Interviewer: The target is a CSD domain-containing protein: MASGTVKWFNAEKGFGFIEQDGGGPDVFVHYSEIKGAGYRELHEGEHVTFDIGQGPKGPQAQNITRG

The starting antibody Fv, numbered sequentially along each chain, is: VH: EVQLVESGGGLVQPGGSLRLSCAASGFTFSDFNMNWVRQAPGKGLEWVGEILSKSRGSTTHYAESVKGRFTISRDDSKNSLYLQMNSLKTEDTAVYYCARLNPGPGKDDDDDDDVNPWGQGTTVTVSS VL: DIVMTQTPLSLSVTPGQPASISCKSSQSLEIDYGYNLLNWVLQKPGQSPQRLIYEASNRDSGVPDRFSGSGSGTDFTLKISRVEAEDVGVYYCMQFEEGRTFGQGTKLEIK

In silico complex, binder last:
Amino acid sequence: MASGTVKWFNAEKGFGFIEQDGGGPDVFVHYSEIKGAGYRELHEGEHVTFDIGQGPKGPQAQNITRG
Amino acid sequence: EVQLVESGGGLVQPGGSLRLSCAASGFTFSDFNMNWVRQAPGKGLEWVGEILSKSRGSTTHYAESVKGRFTISRDDSKNSLYLQMNSLKTEDTAVYYCARLNPGPGKDDDDDDDVNPWGQGTTVTVSS
Amino acid sequence: DIVMTQTPLSLSVTPGQPASISCKSSQSLEIDYGYNLLNWVLQKPGQSPQRLIYEASNRDSGVPDRFSGSGSGTDFTLKISRVEAEDVGVYYCMQFEEGRTFGQGTKLEIK
Repeated sequence: MASGTVKWFNAEKGFGFIEQDGGGPDVFVHYSEIKGAGYRELHEGEHVTFDIGQGPKGPQAQNITRG
Repeated sequence: EVQLVESGGGLVQPGGSLRLSCAASGFTFSDFNMNWVRQAPGKGLEWVGEILSKSRGSTTHYAESVKGRFTISRDDSKNSLYLQMNSLKTEDTAVYYCARLNPGPGKDDDDDDDVNPWGQGTTVTVSS
Repeated sequence: DIVMTQTPLSLSVTPGQPASISCKSSQSLEIDYGYNLLNWVLQKPGQSPQRLIYEASNRDSGVPDRFSGSGSGTDFTLKISRVEAEDVGVYYCMQFEEGRTFGQGTKLEIK
């Protein structure tokens, strides 16, 4: 379980990046990993918790929860 | 129970103006980006433009074919999307749909908010 | 502007036979993590369009498994393994990398 702050998210394309708490590389987020009701998007500056998985270009966020 | 209902279509002369409306229900309208898509008789689908959600500043983007002539707006208090069409051409004759064009469903596939709904369309005919 | 080219523009298929539709974009639709910004949309006769396949290869809820999408980058394919009468309609690919652009559509008919 990791946490971080949304660096940016493009709602039209459905992806963005999270800046991890405590440092480390930015983590890619795809809209399909966002949990909860409502439209699957994140906003710059939003705090999130997530699992880190391995993607082809680096760490990728999974099971993302807002707050 | 997500619904989108277009209205305001009709017959108009070239150079005229027309305003279309789209009434939304069954979801939190202000949270969603909205789109207009049109289909000329016997032709394929053509994206007209979009307006982003309230939290994204309701910013608009347009297809080149309509830029400068069409204006998309929204009234989140009325759950309504609008298309103001000016300087109409015969080429603008089409069925006009409002739609949510989400990239795809979220992790929880049971959520109705992941549906990509389209309205039934309203017909605009531009003819002398 | 991104141009989307579909082939063929029409198909006439005997029930139970396969169908294949190609969609080619003028620019790559693949983003860095292997996701492709391309959907397939179906418009059945007399109906509004509906999303069928999202992000090249994922079936939407309620879409039969005889539909499959594949491809990446600039070349995408929609396949129907065994066409049924209810599959008639016009199939569009749609890119969403830059605005939205539909292909010309492929009309599927039963012969």

Designer: All structures and changes in binding here are predictions, not measurements.

Interviewer: With H: and L: marking the binder's heavy and light chains, and target residues unprefixed, is H:D111I/L:R100H a gain or a loss for binding?

Designer: Neither, by prediction, so the start remains our template, the best design so far. In CDR-H3, isoleucine reaches A37 where aspartate had no steady partner. The CDR-L3 histidine gives up arginine's faint touch on E12, and L:E55 loses its hydrogen bond to Y31.

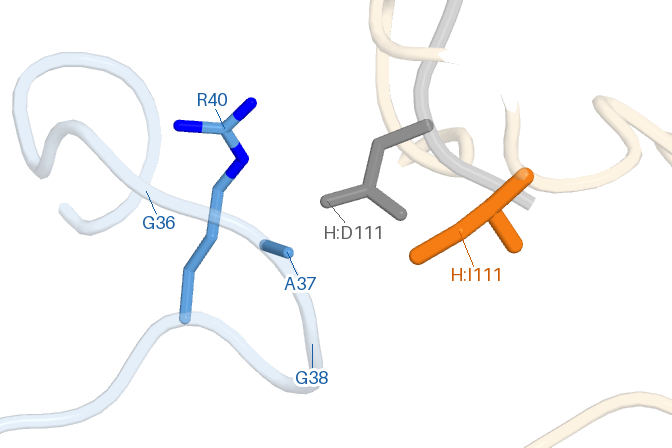
H:D111I near G36, A37, G38 and R40, with the old side chain gray, the new orange and target residues blue. In every panel, a dashed line is a polar contact in that particular model; the text counts only contacts that most of the models share.

Interviewer: Claim: H:D31I binds better than the template. Agree or disagree?

Designer: Disagree; it's predicted to be about equal. This CDR-H1 position only grazes Y39 and E41, and isoleucine merely adds a brush with G38. Elsewhere, H:S55 meets H43.

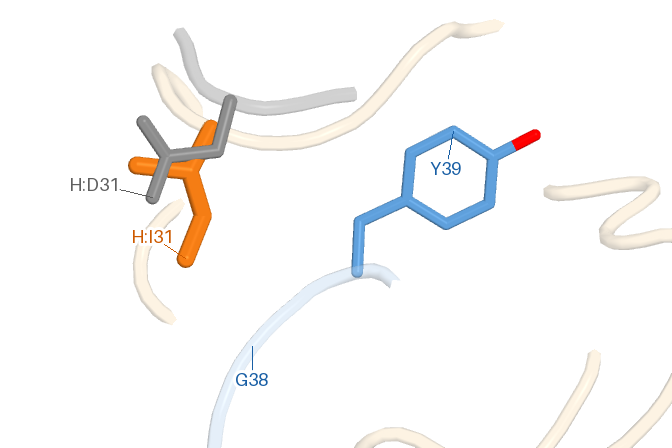
H:D31I beside G38 and Y39.

Interviewer: Does H:G104V improve binding, or is it a liability?

Designer: It's computed to be neutral. The CDR-H3 glycine's backbone hydrogen bond to Y31 gives way to valine resting against that residue, while L:E55 loses its hold on Y31. The changes may cancel.

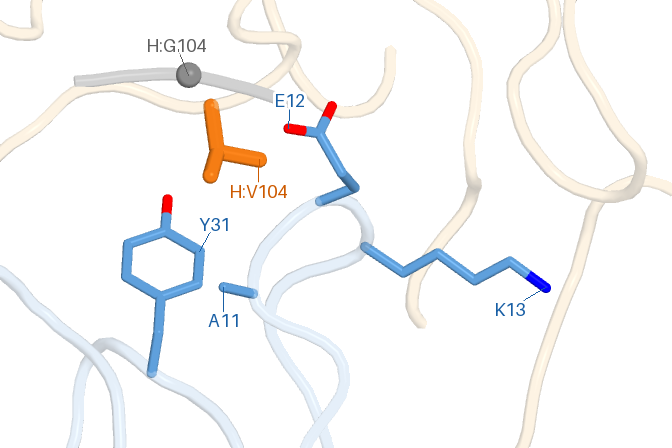
H:G104V near K13 and Y31, with the old binder laid onto the new pose.

Interviewer: How would binding shift with H:D114Y?

Designer: It isn't expected to shift. Neither aspartate nor tyrosine at this CDR-H3 position finds a steady partner in this template.

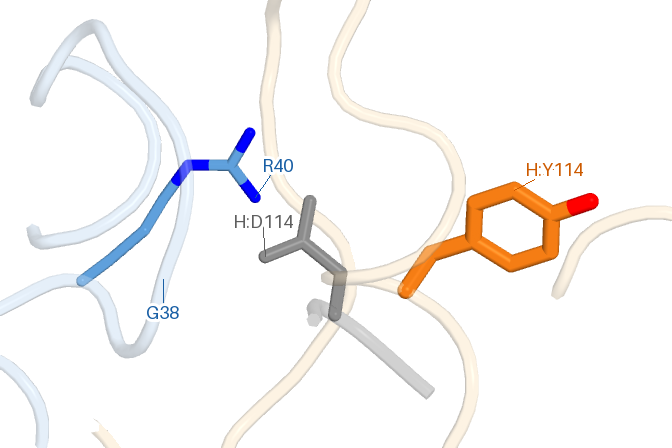
H:D114Y with G38 and R40.

Interviewer: How does H:K107Y compare with the template in affinity?

Designer: Its predicted affinity matches closely. The CDR-H3 lysine has a salt bridge with E33 and a backbone hydrogen bond with S32, whereas tyrosine just skims G38 and R40. The L:E55 bond to Y31 also goes, so these links seem dispensable here.

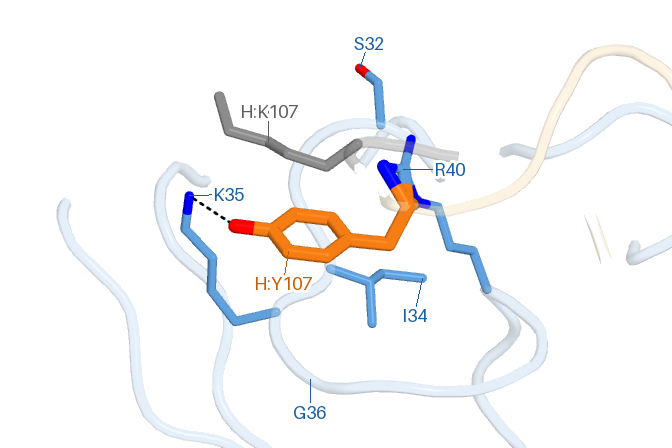
H:K107Y near S32, K35 and R40, with the old binder laid onto the new pose.

Interviewer: Is H:G104N a gain or a loss?

Designer: A wash, as modelled. Like valine, asparagine leans on Y31 in place of the backbone bond. L:Y33 gains contact with P56, but the H:K107 bridge to E33 and the L:E55 bond to Y31 disappear.

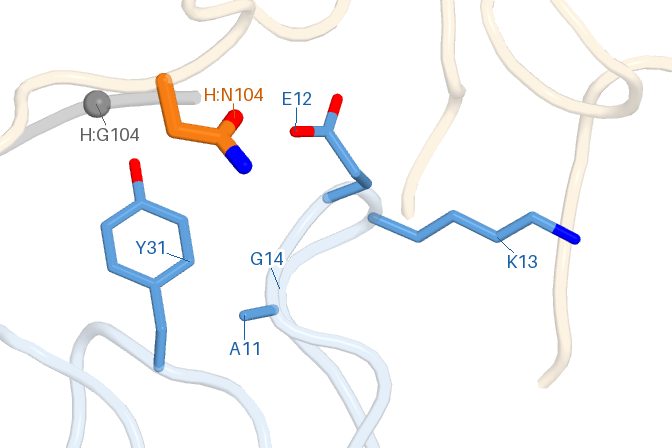
H:G104N near E12, K13 and Y31.

Interviewer: Claim: the H:D31G variant is a better binder. Agree or disagree?

Designer: Disagree; computed binding is about equal. Glycine still grazes Y39 and E41, and L:Y35 settles against Q60. With aspartate, isoleucine and glycine faring alike, this side chain probably matters little.

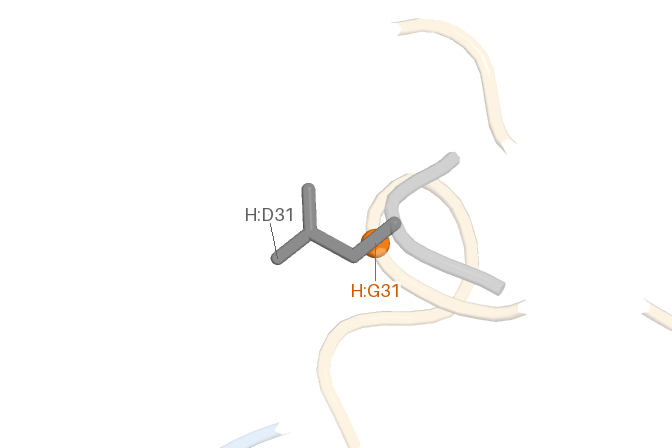
H:D31G, with no target residue close enough to draw.

Interviewer: Does H:D108Q help binding or hurt it?

Designer: Neither, the prediction says. Removing this CDR-H3 charge exchanges glancing contacts with K35 and G36 for an equally faint one with R40.

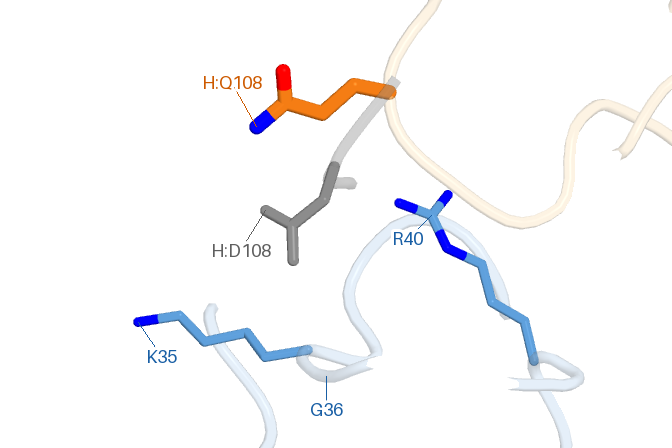
H:D108Q near K35, G36 and R40.

Interviewer: How would binding shift with H:N33R/H:G104M?

Designer: It's predicted to weaken, so the template stays. Originally, H:N33 in CDR-H1 brushes A11 and E12, and H:G104 bonds to Y31. The variant cannot be placed reliably on the target, so contacts don't explain the loss, and neither substitution can be blamed alone.

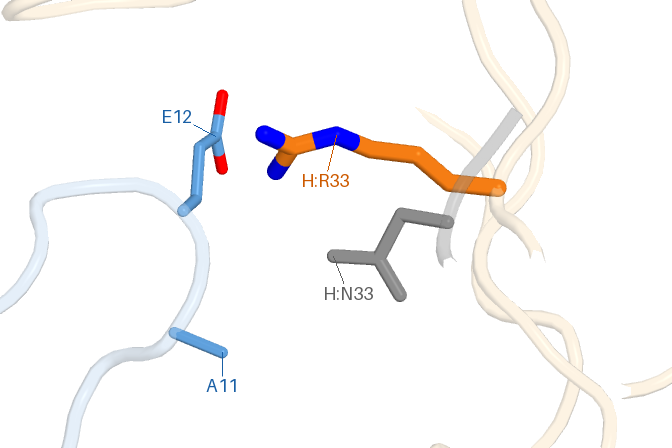
H:N33R with A11 and E12.

Interviewer: How does H:R56H/L:Y35I compare in affinity?

Designer: It's modelled as a close match. In CDR-H2, arginine bonds to the F9 and L42 backbones and pairs with E41; histidine instead hydrogen-bonds to E41 and lies against H43. In CDR-L1, isoleucine loses tyrosine's bond to Q60 and scarcely reaches F28 and H30. New contacts, H:S55 with E41 and H:P103 with K13, may compensate.

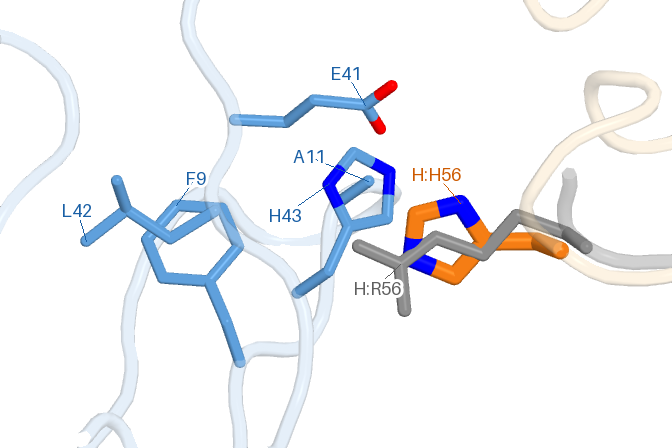
H:R56H among F9, E41, L42 and H43.

Interviewer: Is H:D113Y a gain or a loss?

Designer: Neither is predicted. The CDR-H3 aspartate hardly meets G38, while tyrosine lies across G38, Y39 and R40. H:R56 also gains contact with H43, and H:D108 with K35. The contacts don't explain why this brings no benefit.

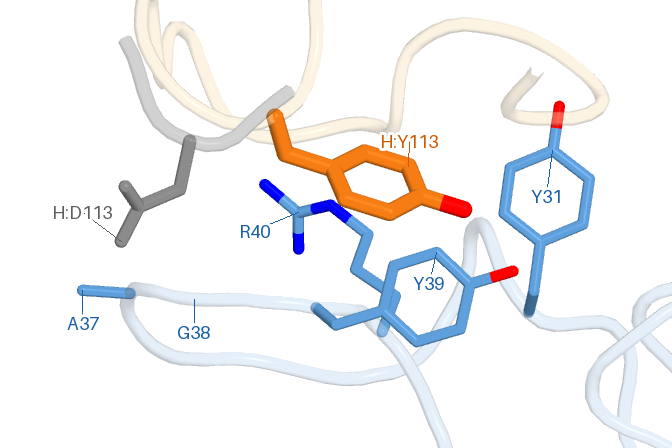
H:D113Y beside G38, Y39 and R40.

Interviewer: Claim: H:F32I/H:N33P binds better than the template. Agree or disagree?

Designer: Agree; it's predicted to bind better and becomes the template. In CDR-H1, isoleucine keeps phenylalanine's contact with Y39, and proline joins it there, where asparagine only brushed A11 and E12. Proline's nonpolar ring may suit the tyrosine and stiffen the loop, though this pair doesn't separate the two substitutions. The L:E55 bond to Y31 is lost.

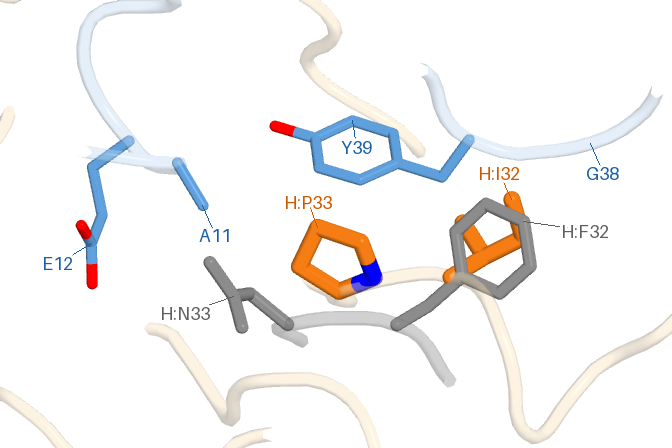
H:F32I/H:N33P with A11, E12, G38 and Y39.

Interviewer: Does L:I31T improve binding, or is it a liability?

Designer: It improves predicted binding and is carried forward. Both side chains sit against F15 from CDR-L1, but threonine is smaller and more polar. H:D114 gains a salt bridge with R40 and L:Y35 reaches P56, while L:D32 leaves F28 and L:Y33 leaves K57 and G58. The benefit may come from this wider resettling.

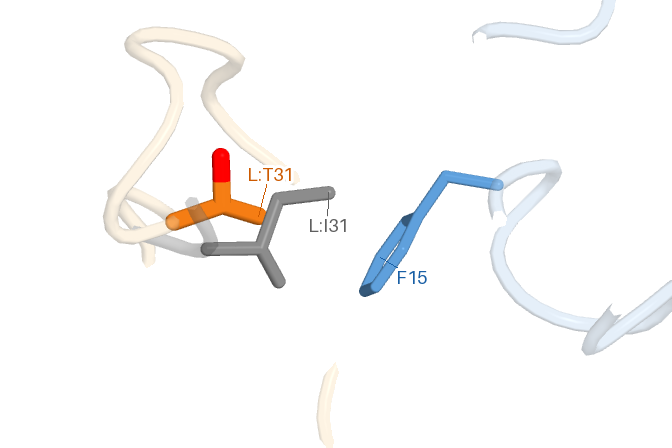
L:I31T beside F15.

Interviewer: How would binding shift with L:Y35F/L:E97S?

Designer: It's expected to weaken, so neither is kept. Phenylalanine retains F28 and H30 and adds F15, but loses P56 and the hydrogen bond to Q60. Serine in CDR-L3 keeps the backbone bond to K13 without glutamate's salt bridge. The bridges from H:D114 to R40 and L:E30 to K57 also vanish. Lost charge pairing is a plausible cause, since the earlier variant containing L:Y35I tolerated losing the Q60 bond.

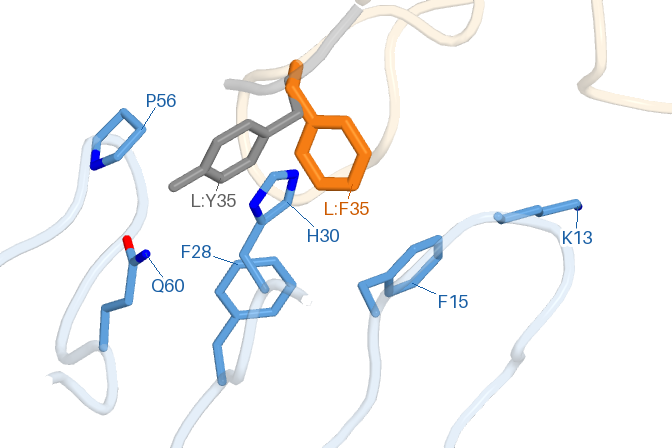
L:Y35F among F15, F28, H30, P56 and Q60.

Interviewer: How does H:S55I/L:Y54L compare in affinity?

Designer: It's computed to match the template, which stays. The CDR-H2 serine's hydrogen bond to H43 becomes a nonpolar contact, and the light framework position barely reaches Y31 either way. The H:D114 bridge to R40 goes without evident cost, so it is probably not decisive alone.

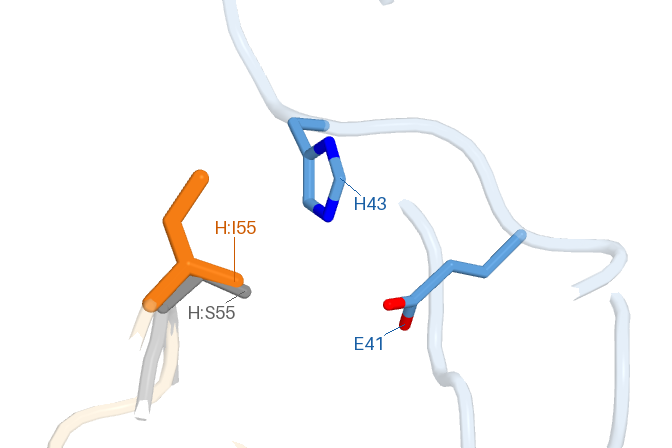
H:S55I near E41 and H43.

Interviewer: Is H:I32F a gain or a loss?

Designer: A predicted gain, and the new template. The restored phenylalanine covers G38 as well as Y39, perhaps because its flat ring fits this loop better, although H:K107 loses a hydrogen bond to N63. This suggests that proline drove the earlier paired gain.

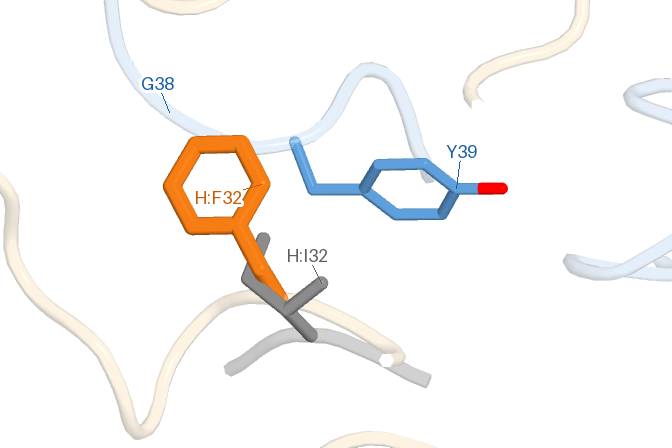
H:I32F beside G38 and Y39.

Interviewer: Claim: L:E55Y/L:F96Y binds better than the template. Agree or disagree?

Designer: Disagree; predicted binding is far worse. In this template, the CDR-L2 glutamate hydrogen-bonds to both H30 and Y31. Tyrosine touches both and bonds to H30 and the K13 backbone, but no longer to Y31. In CDR-L3, either ring rests on K13. The heavy chain gains bonds to E41 and Y31 but loses contacts with A11 and E12. Other variants tolerate losing the Y31 bond, so added bulk or lost charge seems a likelier cause, though neither substitution is isolated.

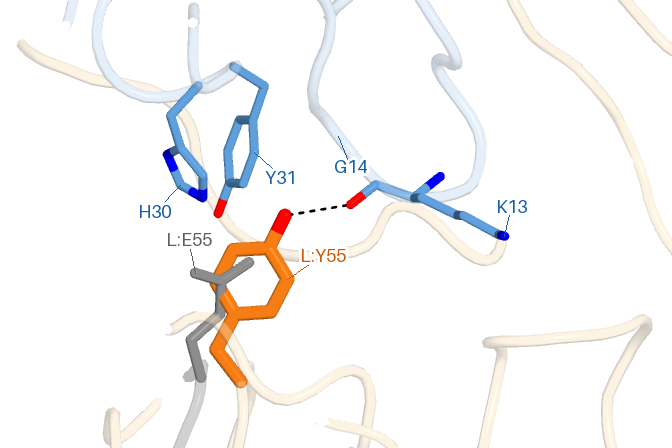
L:E55Y among K13, G14, H30 and Y31.

Interviewer: Which design is best overall?

Designer: The one carrying H:N33P/L:I31T, with H:F32 restored, is predicted to bind far better than the start: VH: EVQLVESGGGLVQPGGSLRLSCAASGFTFSDFPMNWVRQAPGKGLEWVGEILSKSRGSTTHYAESVKGRFTISRDDSKNSLYLQMNSLKTEDTAVYYCARLNPGPGKDDDDDDDVNPWGQGTTVTVSS VL: DIVMTQTPLSLSVTPGQPASISCKSSQSLETDYGYNLLNWVLQKPGQSPQRLIYEASNRDSGVPDRFSGSGSGTDFTLKISRVEAEDVGVYYCMQFEEGRTFGQGTKLEIK

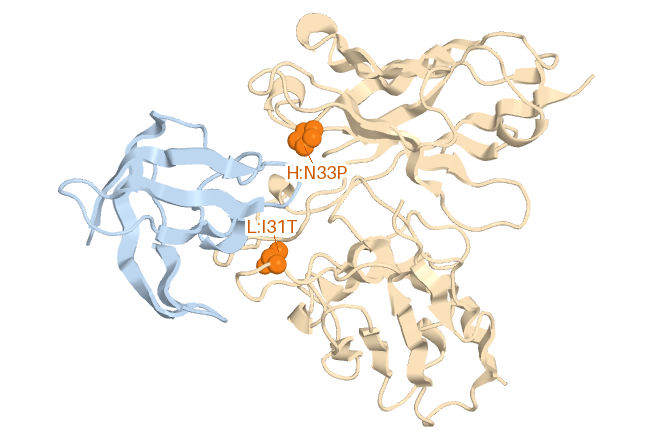
The final complex, with the target pale blue, the binder pale orange and side chains that differ from the start as orange spheres.

Interviewer: What does this target want from a binder?

Designer: The predictions favor an aromatic ring at H:32 and proline at H:33 against Y39, and threonine over isoleucine at L:31 beside F15. The rings of L:Y33 and L:Y35 cover the target's aromatic patch of F17, F28 and H30. Around these, the favored design keeps polar partners: L:E55 for H30 and Y31, L:E97 for K13, H:R56 for E41, and CDR-H3 aspartates for R40.

They disfavor the bulkier pairs H:N33R/H:G104M and especially L:E55Y/L:F96Y, as well as removing hydroxyl and charge together in L:Y35F/L:E97S. Adding hydrophobic side chains at H:31 or along CDR-H3 brings no predicted gain, even where it adds contact.